Replacements in a nanobody designed against a Hyphomicrobiales phage protein

Target, a phage protein from Hyphomicrobiales: MSAFNYARSQATALRLLTKFGRSVTLKRSVPGNGPPHNPGEPTWISYSATAAVLPASKGTIEAFDNRLEGGSLIEERLRYVLMAPQMARSSGVGPDTIEPRSGDVLEFDGVAWTVLGCTSLNPAGTPVLYPMGVRRA

Starting nanobody, numbered sequentially rather than by an antibody scheme: QVQLVEYGGGSVQAGGYLRLSCVASGSTDSIFYMGWYRQAPGKERELVASISVIGNAKYADSVKGRFTISRDNAKNTVYLQMNSLKPEDTAVYYCAALPLGRNRWSYWGQGTQVTVSS

Structure prediction before any mutation:
């Protein structure tokens, strides 16, 4: 058995979320419900989630999207986000989960942020938090 | 391990109110969601309300505006204030807890009966 203590990792993550967590909305586009050759406009699925939102540097964010190789990013338009994996679909009551990915939208404080990527480090096969880089225009 | 004990069930007339509570003990420092399920005779168990460690609550449509879930992290306790009760709210109510990073409600209480008569 690895020396990693999963229970201590959960407790540490929970304390972070209790102290610094806030409500966020994760949105993902899905194809429209038309036929395959003409599906129509995409629809968006919303998930209510809990996340700690932290300042980010260009170096921190480049770990999530290597196409950003020191480009003209403005650090005020970047955030580092640690999101609880359990969330609630807007049309349901119970817990659900999706792994964030590039192109998802994270909303908080009335502002939409584009998810650049998610680095789910999962040595035990169960994510405790989803770390993400996000930016706005 | 976490143990959950429910309190506050009973019988009331329609239009009445009850307040349920559920106290968690044991290894409670990993509990992200707490919630209430109910099961009426002959029906599937359904999630009534859930609340995260930071107080974000969600409700089944059938109870929105009538029930309020709340949580006291210091006491490891979750509450369900049930107002404007209807006979269809009659069920066994179960407390449940979901640890951070799990996909299933991992801990359950034994349930408390709520009966609403006309």
């Amino acid at each position: 058995m690895s020396a990693f203590n999963y229970a201590r990792s959960q407790a540490t993550a929970l304390r972070l979320l209790t102290k610094f967590g806030r409500s966020v909305t994760l949105k993902r586009s899905v194809p429209g419900n038309g036929p395959p050759h003409n599906p129509g406009e995409p629809t968006w699925i919303s998930y209510s989630a809990t996340a700690a939102v932290l300042p980010a540097s260009k170096g921190t964010i480049e770990a999530f999207d290597n196409r950003l190789e020191g480009g003209s990013l403005i650090e005020e338009r970047l955030r580092y986000v640690l999101m609880a994996p359990q969330m609630a679909r807007s049309s349901g009551v119970g817990p659900d989960t999706i792994e964030p990915r590039s192109g998802d939208v994270l909303e908080f404080d009335g502002v939409a942020w584009t998810v650049l990527g998610c680095t789910s480090l999962n040595p035990a096969g169960t994510p405790v938090l989803y770390p993400m880089g996000v930016r706005r225009a | 391990q976490v143990q959950l004990v429910e309190y506050g069930g009973g019988s009331v007339q329609a239009g009445g109110y009850l307040r349920l509570s559920c106290v968690a003990s044991g290894s409670t420092d990993s509990i992200f969601y707490m919630g209430w399920y109910r099961q009426a005779p002959g029906k599937e168990r359904e999630l009534v309300a859930s609340i995260s460690v930071i107080g974000n609550a969600k409700y089944a449509d059938s109870v929105k505006g009538r029930f309020t879930i709340s949580r006291d992290n210091a006491k490891n306790t979750v509450y369900l204030q049930m107002n404007s009760l209807k006979p269809e709210d009659t069920a066994v109510y179960y407390c449940a807890a979901l640890p951070l990073g799990r996909n299933r409600w991992s801990y359950w209480g034994q349930g408390t009966q709520v009966t609403v008569s006309s």

All structures and changes in binding were predicted computationally, and none was confirmed by measurement.

1. Ile54Gly removed a CDR2 side chain that lay against target Gly21, Arg22 and Thr50. The change seemed to hurt predicted binding greatly, and the starting design remained the reference, the best design so far. Gly54 only grazed that patch. Binder Asn56 moved its hydrogen bond from target Ser23 to Ser48, and binder Ser52 gained one to target Thr50. These shifts probably could not offset the lost packing and a more flexible loop.

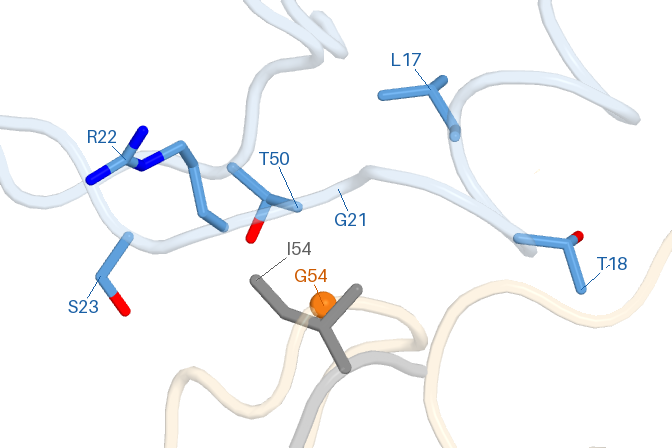
Ile54Gly near target Gly21, Arg22 and Thr50, with the old residue in gray, the new in orange and the target's residues in blue. These views use one predicted model apiece and draw its polar contacts as dashes; the discussion ignores those that don't recur across predictions.

2. Ile31Phe and Tyr33Leu were combined in CDR1, where Ile31 had brushed target Leu14 and Tyr33 had rested on target Gln86 and Pro95. The pair was predicted to make the nanobody bind far worse than the reference and was dropped. The complex could not be modelled reliably, so no contacts explained the loss or assigned it to either replacement.

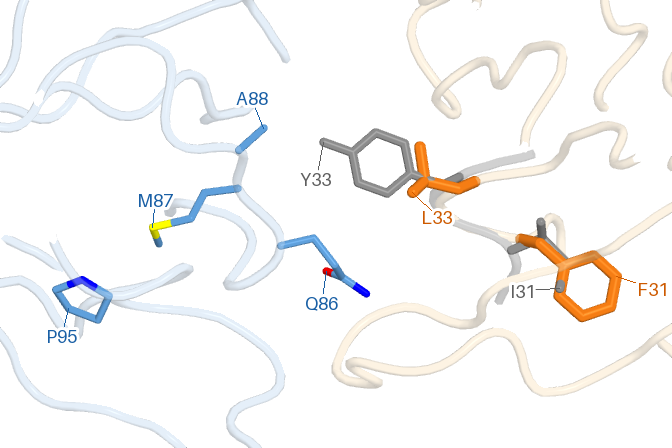
Tyr33Leu and Ile31Phe, with target Gln86, Met87, Ala88 and Pro95.

3. Asn56Asp placed a negative charge at a CDR2 position that hydrogen-bonded to target Ser23. When assessed computationally, this candidate outperformed the reference and replaced it. Asp56 kept the bond, and binder Lys58 gained one to target Ser48. A carboxylate is a good acceptor for a serine hydroxyl, and it may also have helped orient the nearby lysine.

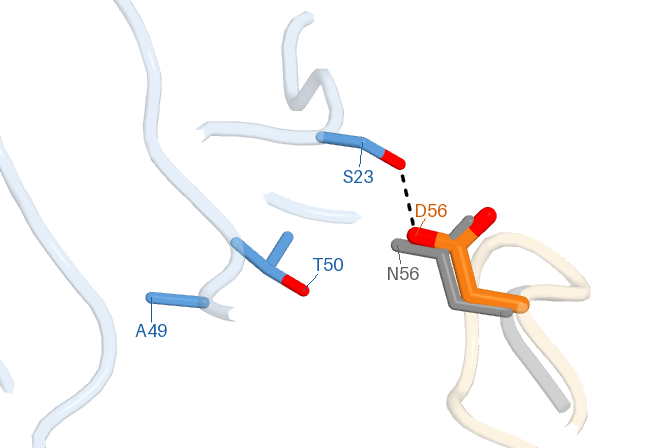
Asn56Asp, with target Ser23, Ala49 and Thr50.

4. Phe32Trp enlarged a CDR1 ring that sat against target Leu14, Leu17, Thr50, Ala84 and Gln86. The binder bearing it underperformed the reference in the prediction and was set aside. Trp32 touched the same residues, and contacts appeared elsewhere with target Val93 and Tyr6, but binder Leu100 lost its packing against target Val128. The larger indole may have altered how the nanobody sat on this largely nonpolar patch.

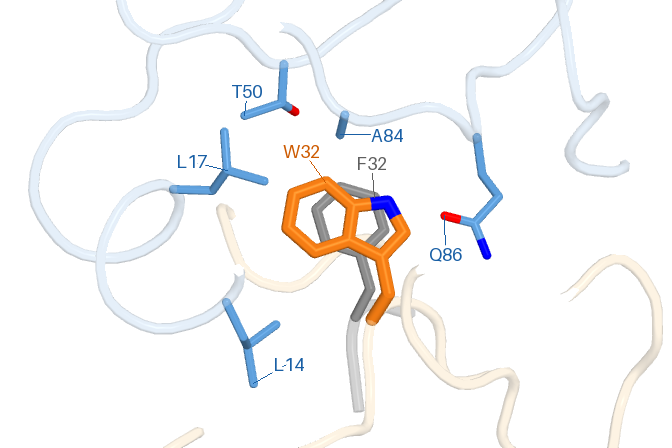
Phe32Trp, with target Leu14, Leu17, Thr50, Ala84 and Gln86.

5. Ser30Asn lengthened a CDR1 side chain in contact with target Gln10. Given this replacement, binding was expected to be essentially unaltered, and the reference stood. Asn30 kept the contact and added a hydrogen bond to the same glutamine. That bond may have been worth little because both amides could otherwise bond to water.

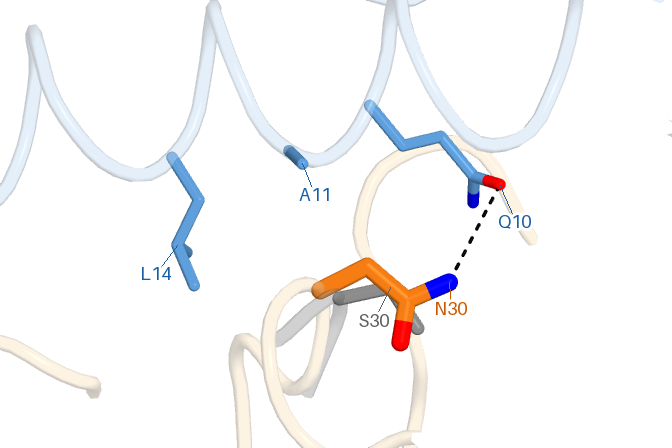
Ser30Asn, with target Gln10, Ala11 and Leu14.

6. Arg102Ala shortened a CDR3 residue whose backbone hydrogen-bonded to target Gln86. The change seemed to help predicted binding and was carried forward with Asp56. The backbone bond survived. Binder Ser50 gained a hydrogen bond to the backbone of target Val93, and binder Lys58 now leaned on that valine, although binder Phe32 lost contact with target Leu17. Removing a long, charged side chain with no steady partner may have let the nanobody settle more favorably.

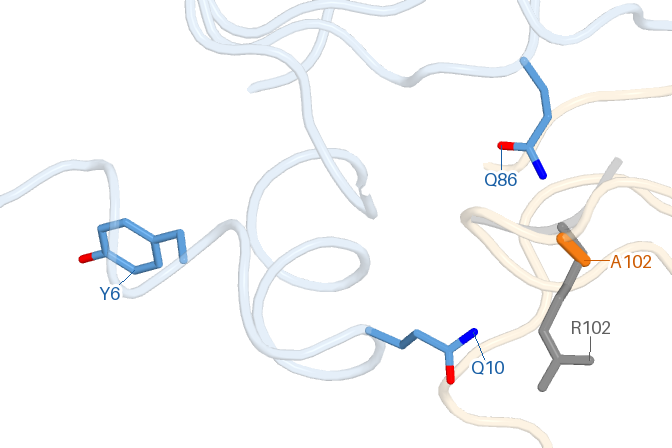
Arg102Ala, with target Tyr6, Gln10 and Gln86.

7. Asp29His and Asp56His were made together. Asp29, in CDR1, had touched target Ala11, and Asp56 had bonded to target Ser23. The pair was modelled as making binding far worse, and the reference was retained. Both histidines made only glancing contact, and the hydrogen bonds from binder position 56 to target Ser23 and from binder Lys58 to target Ser48 disappeared. Disruption of this polar CDR2 patch was a plausible cause, although neither replacement was tested alone.

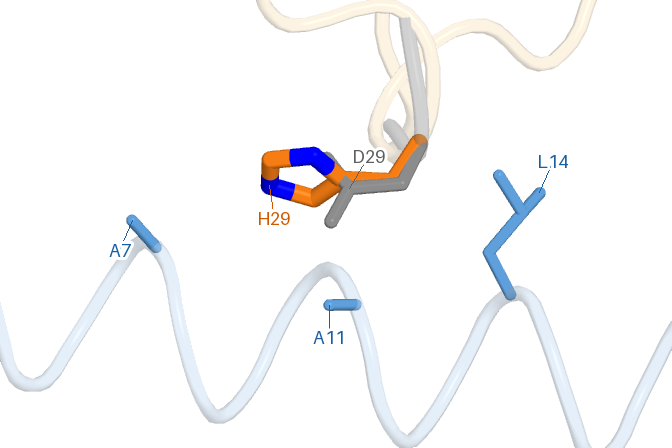
Asp29His, with target Ala7, Ala11 and Leu14.

8. Ser30Thr added a methyl group to the CDR1 serine lying against target Gln10. On computational assessment, the candidate performed like the reference and was not adopted. Thr30 made the same contact, suggesting that there was room for the methyl group but little for it to gain.

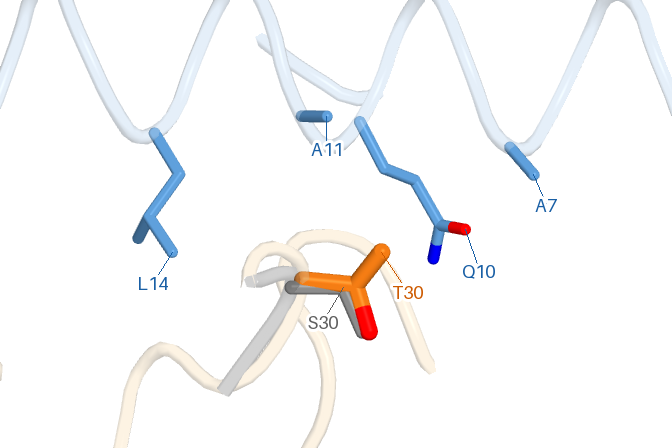
Ser30Thr, with target Ala7, Gln10, Ala11 and Leu14.

9. Asp29Pro in CDR1 was paired with Gly101His in CDR3. Asp29 had contacted target Ala11, while the Gly101 backbone had hydrogen-bonded to target Gln86. The binder bearing both fell far below the reference in predicted binding and was discarded. Pro29 only skimmed target Leu14, and His101 lay against target Gln10. The backbone bonds from binder positions 99 and 101 to target Gln86 were lost. Glycine may have permitted a loop shape that histidine could not hold, but the proline could also have distorted CDR1.

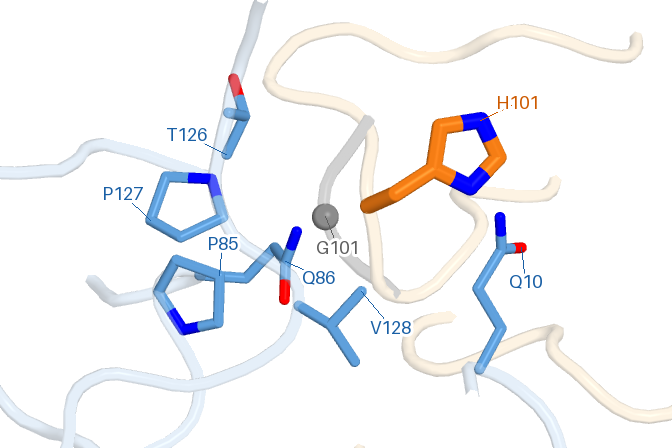
Gly101His, with target Gln10, Pro85, Gln86 and Val128.

10. Lys58Ile replaced a CDR2 residue that hydrogen-bonded to target Ser48 and lay along target Ala88 and Val93. Given this replacement, greatly diminished binding was expected, so the reference kept its lysine. Ile58 found no lasting partner. Binder Leu47 and Ser50 also lost hold of target Val93, as did binder Tyr33 of target Pro95. Lysine offers a long aliphatic stem with a polar tip, and the shorter, branched isoleucine apparently could not support this side of the interface.

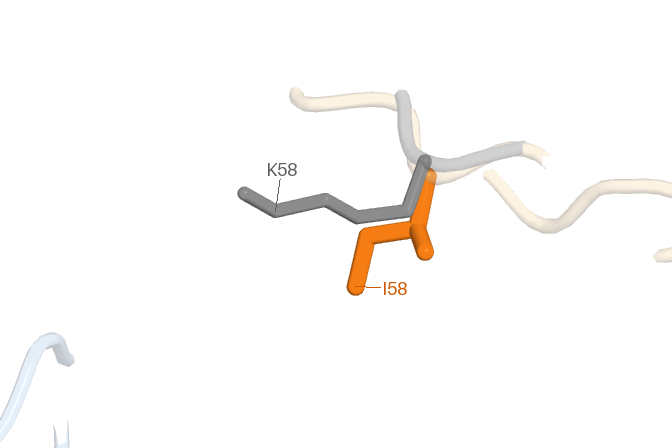
Lys58Ile, with the previous binder superposed on the new pose.

11. Ile54Arg and Lys58Asn were combined in CDR2. Ile54 had rested on target Arg22 and Thr50, and Lys58 had engaged target Ser48, Ala88 and Val93. Together they were predicted to make the nanobody bind far worse than the reference, and neither was kept. No dependable pose emerged, leaving the cause uncertain. A positive charge beside target Arg22 and a shorter reach at binder position 58 were both possible liabilities.

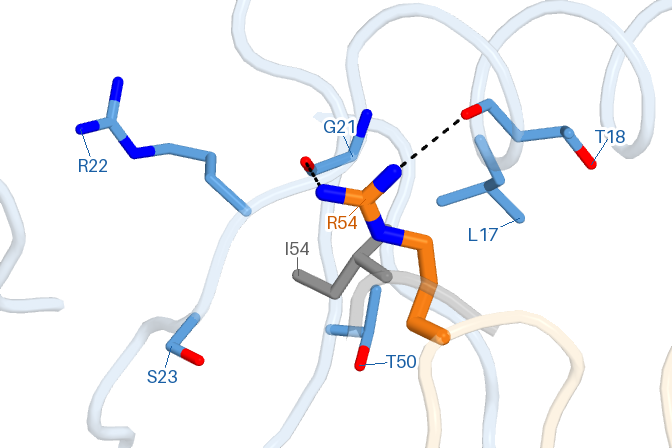
Ile54Arg, with target Thr18, Gly21, Arg22 and Thr50.

12. Tyr33Thr removed the CDR1 ring that lay on target Gln86 and Pro95. The change seemed to hurt severely in the prediction, and the reference was unchanged. Thr33 made no stable contact, and binder Leu47, Ser50 and Lys58 all parted from target Val93. Aromatic rings pack well against proline, and this one probably also helped hold the target loop carrying Val93 and Pro95 against the nanobody.

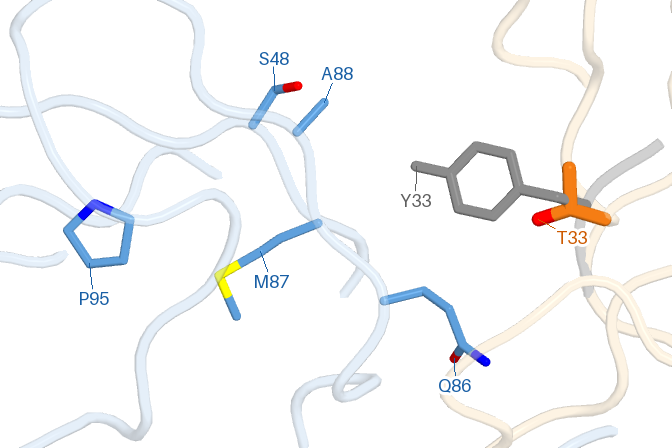
Tyr33Thr, with target Gln86, Ala88 and Pro95.

13. Ser52Pro in CDR2 was combined with Asn103Arg in CDR3. The old residues had only lightly touched target Thr50 and Thr97, respectively. Assessed computationally, the candidate outperformed the reference, and both replacements were carried forward. Arg103 hydrogen-bonded to target Thr126. Pro52 itself remained marginal, but binder Ile54 gained packing against target Thr18 and a bond from its own backbone to target Thr50. Proline may have steadied CDR2 while arginine reached a new partner, though their contributions were not separated.

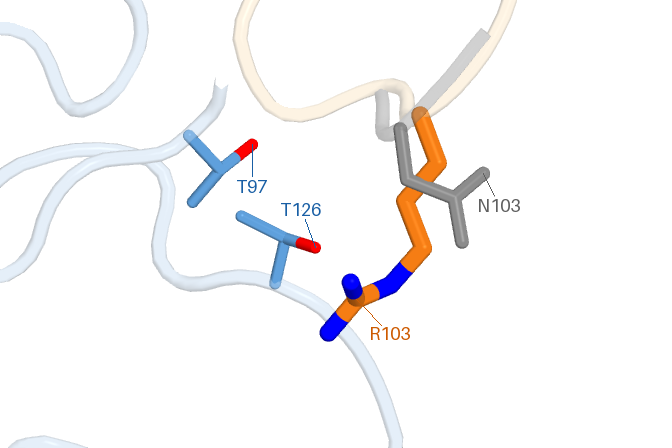
Asn103Arg, with target Thr97 and Thr126.

14. Ser30Ala removed the hydroxyl from the CDR1 residue touching target Gln10. The binder bearing it was predicted to perform like the reference, which was retained. Ala30 preserved the contact. Together with the asparagine and threonine results, this suggested that hydrogen bonding by this side chain mattered little.

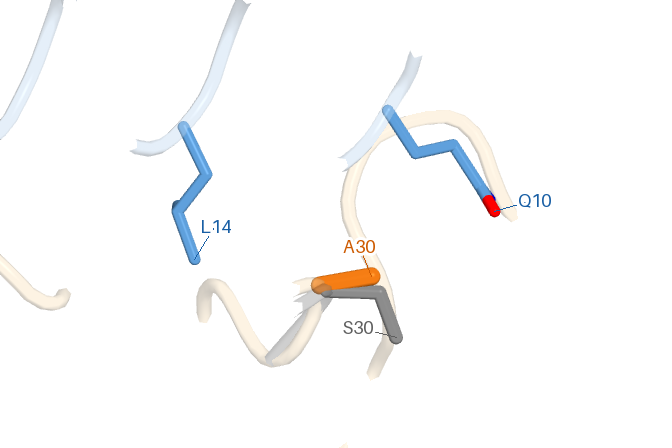
Ser30Ala, with target Gln10 and Leu14.

15. Asp29Tyr exchanged the CDR1 carboxylate beside target Ala11 for an aromatic ring. Given this replacement, expected binding was about the same, and the reference stayed in place. Tyr29 rested on the same alanine and gained no other partner, suggesting that the negative charge was dispensable and the added bulk unproductive.

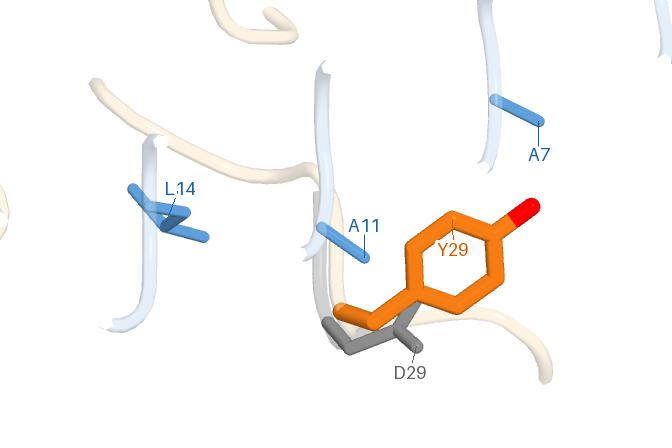
Asp29Tyr, with target Ala7, Ala11 and Leu14.

The best design overall was candidate 13, which carried Ser52Pro, Asn56Asp, Arg102Ala and Asn103Arg. It was predicted to bind far better than the starting nanobody, and its interface was modelled with confidence.

Final sequence: QVQLVEYGGGSVQAGGYLRLSCVASGSTDSIFYMGWYRQAPGKERELVASIPVIGDAKYADSVKGRFTISRDNAKNTVYLQMNSLKPEDTAVYYCAALPLGARRWSYWGQGTQVTVSS

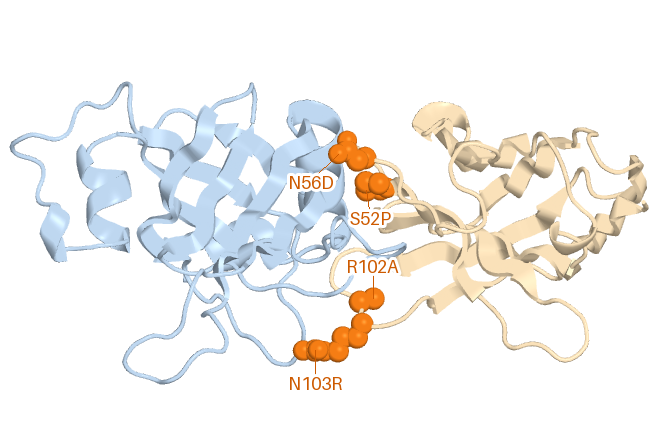
The whole final complex, with the target in pale blue, the binder in pale orange and the side chains that differ from the start as orange spheres.

The predictions favored a binder that covered the target's nonpolar patches with closely fitting side chains. At binder position 32, beside target Leu14 and Ala84, phenylalanine was preferred to tryptophan. Tyrosine was favored at 33 against target Pro95, and isoleucine at 54 against target Thr18, Arg22 and Thr50. The polar part of CDR2 was best served by aspartate at 56, bonded to target Ser23, and a long lysine at 58, spanning target Ser48, Ala88 and Val93.

In CDR3, the favored design bonded to target Gln86 through the backbones of Pro99, Gly101 and Ala102, with alanine preferred to arginine at 102. Binder Leu100 lay against target Ala13, Leu14, Leu17 and Val128, but was never varied. Proline at 52 and arginine at 103 were favored as a pair, whereas single replacements at 29 and 30 made little difference. The predictions argued against shortening the side chains at binder positions 33, 54 and 58 or enlarging the ring at 32. They also disfavored arginine at 54 and histidine at 56 or 101, with less certainty because each was tried only alongside another replacement.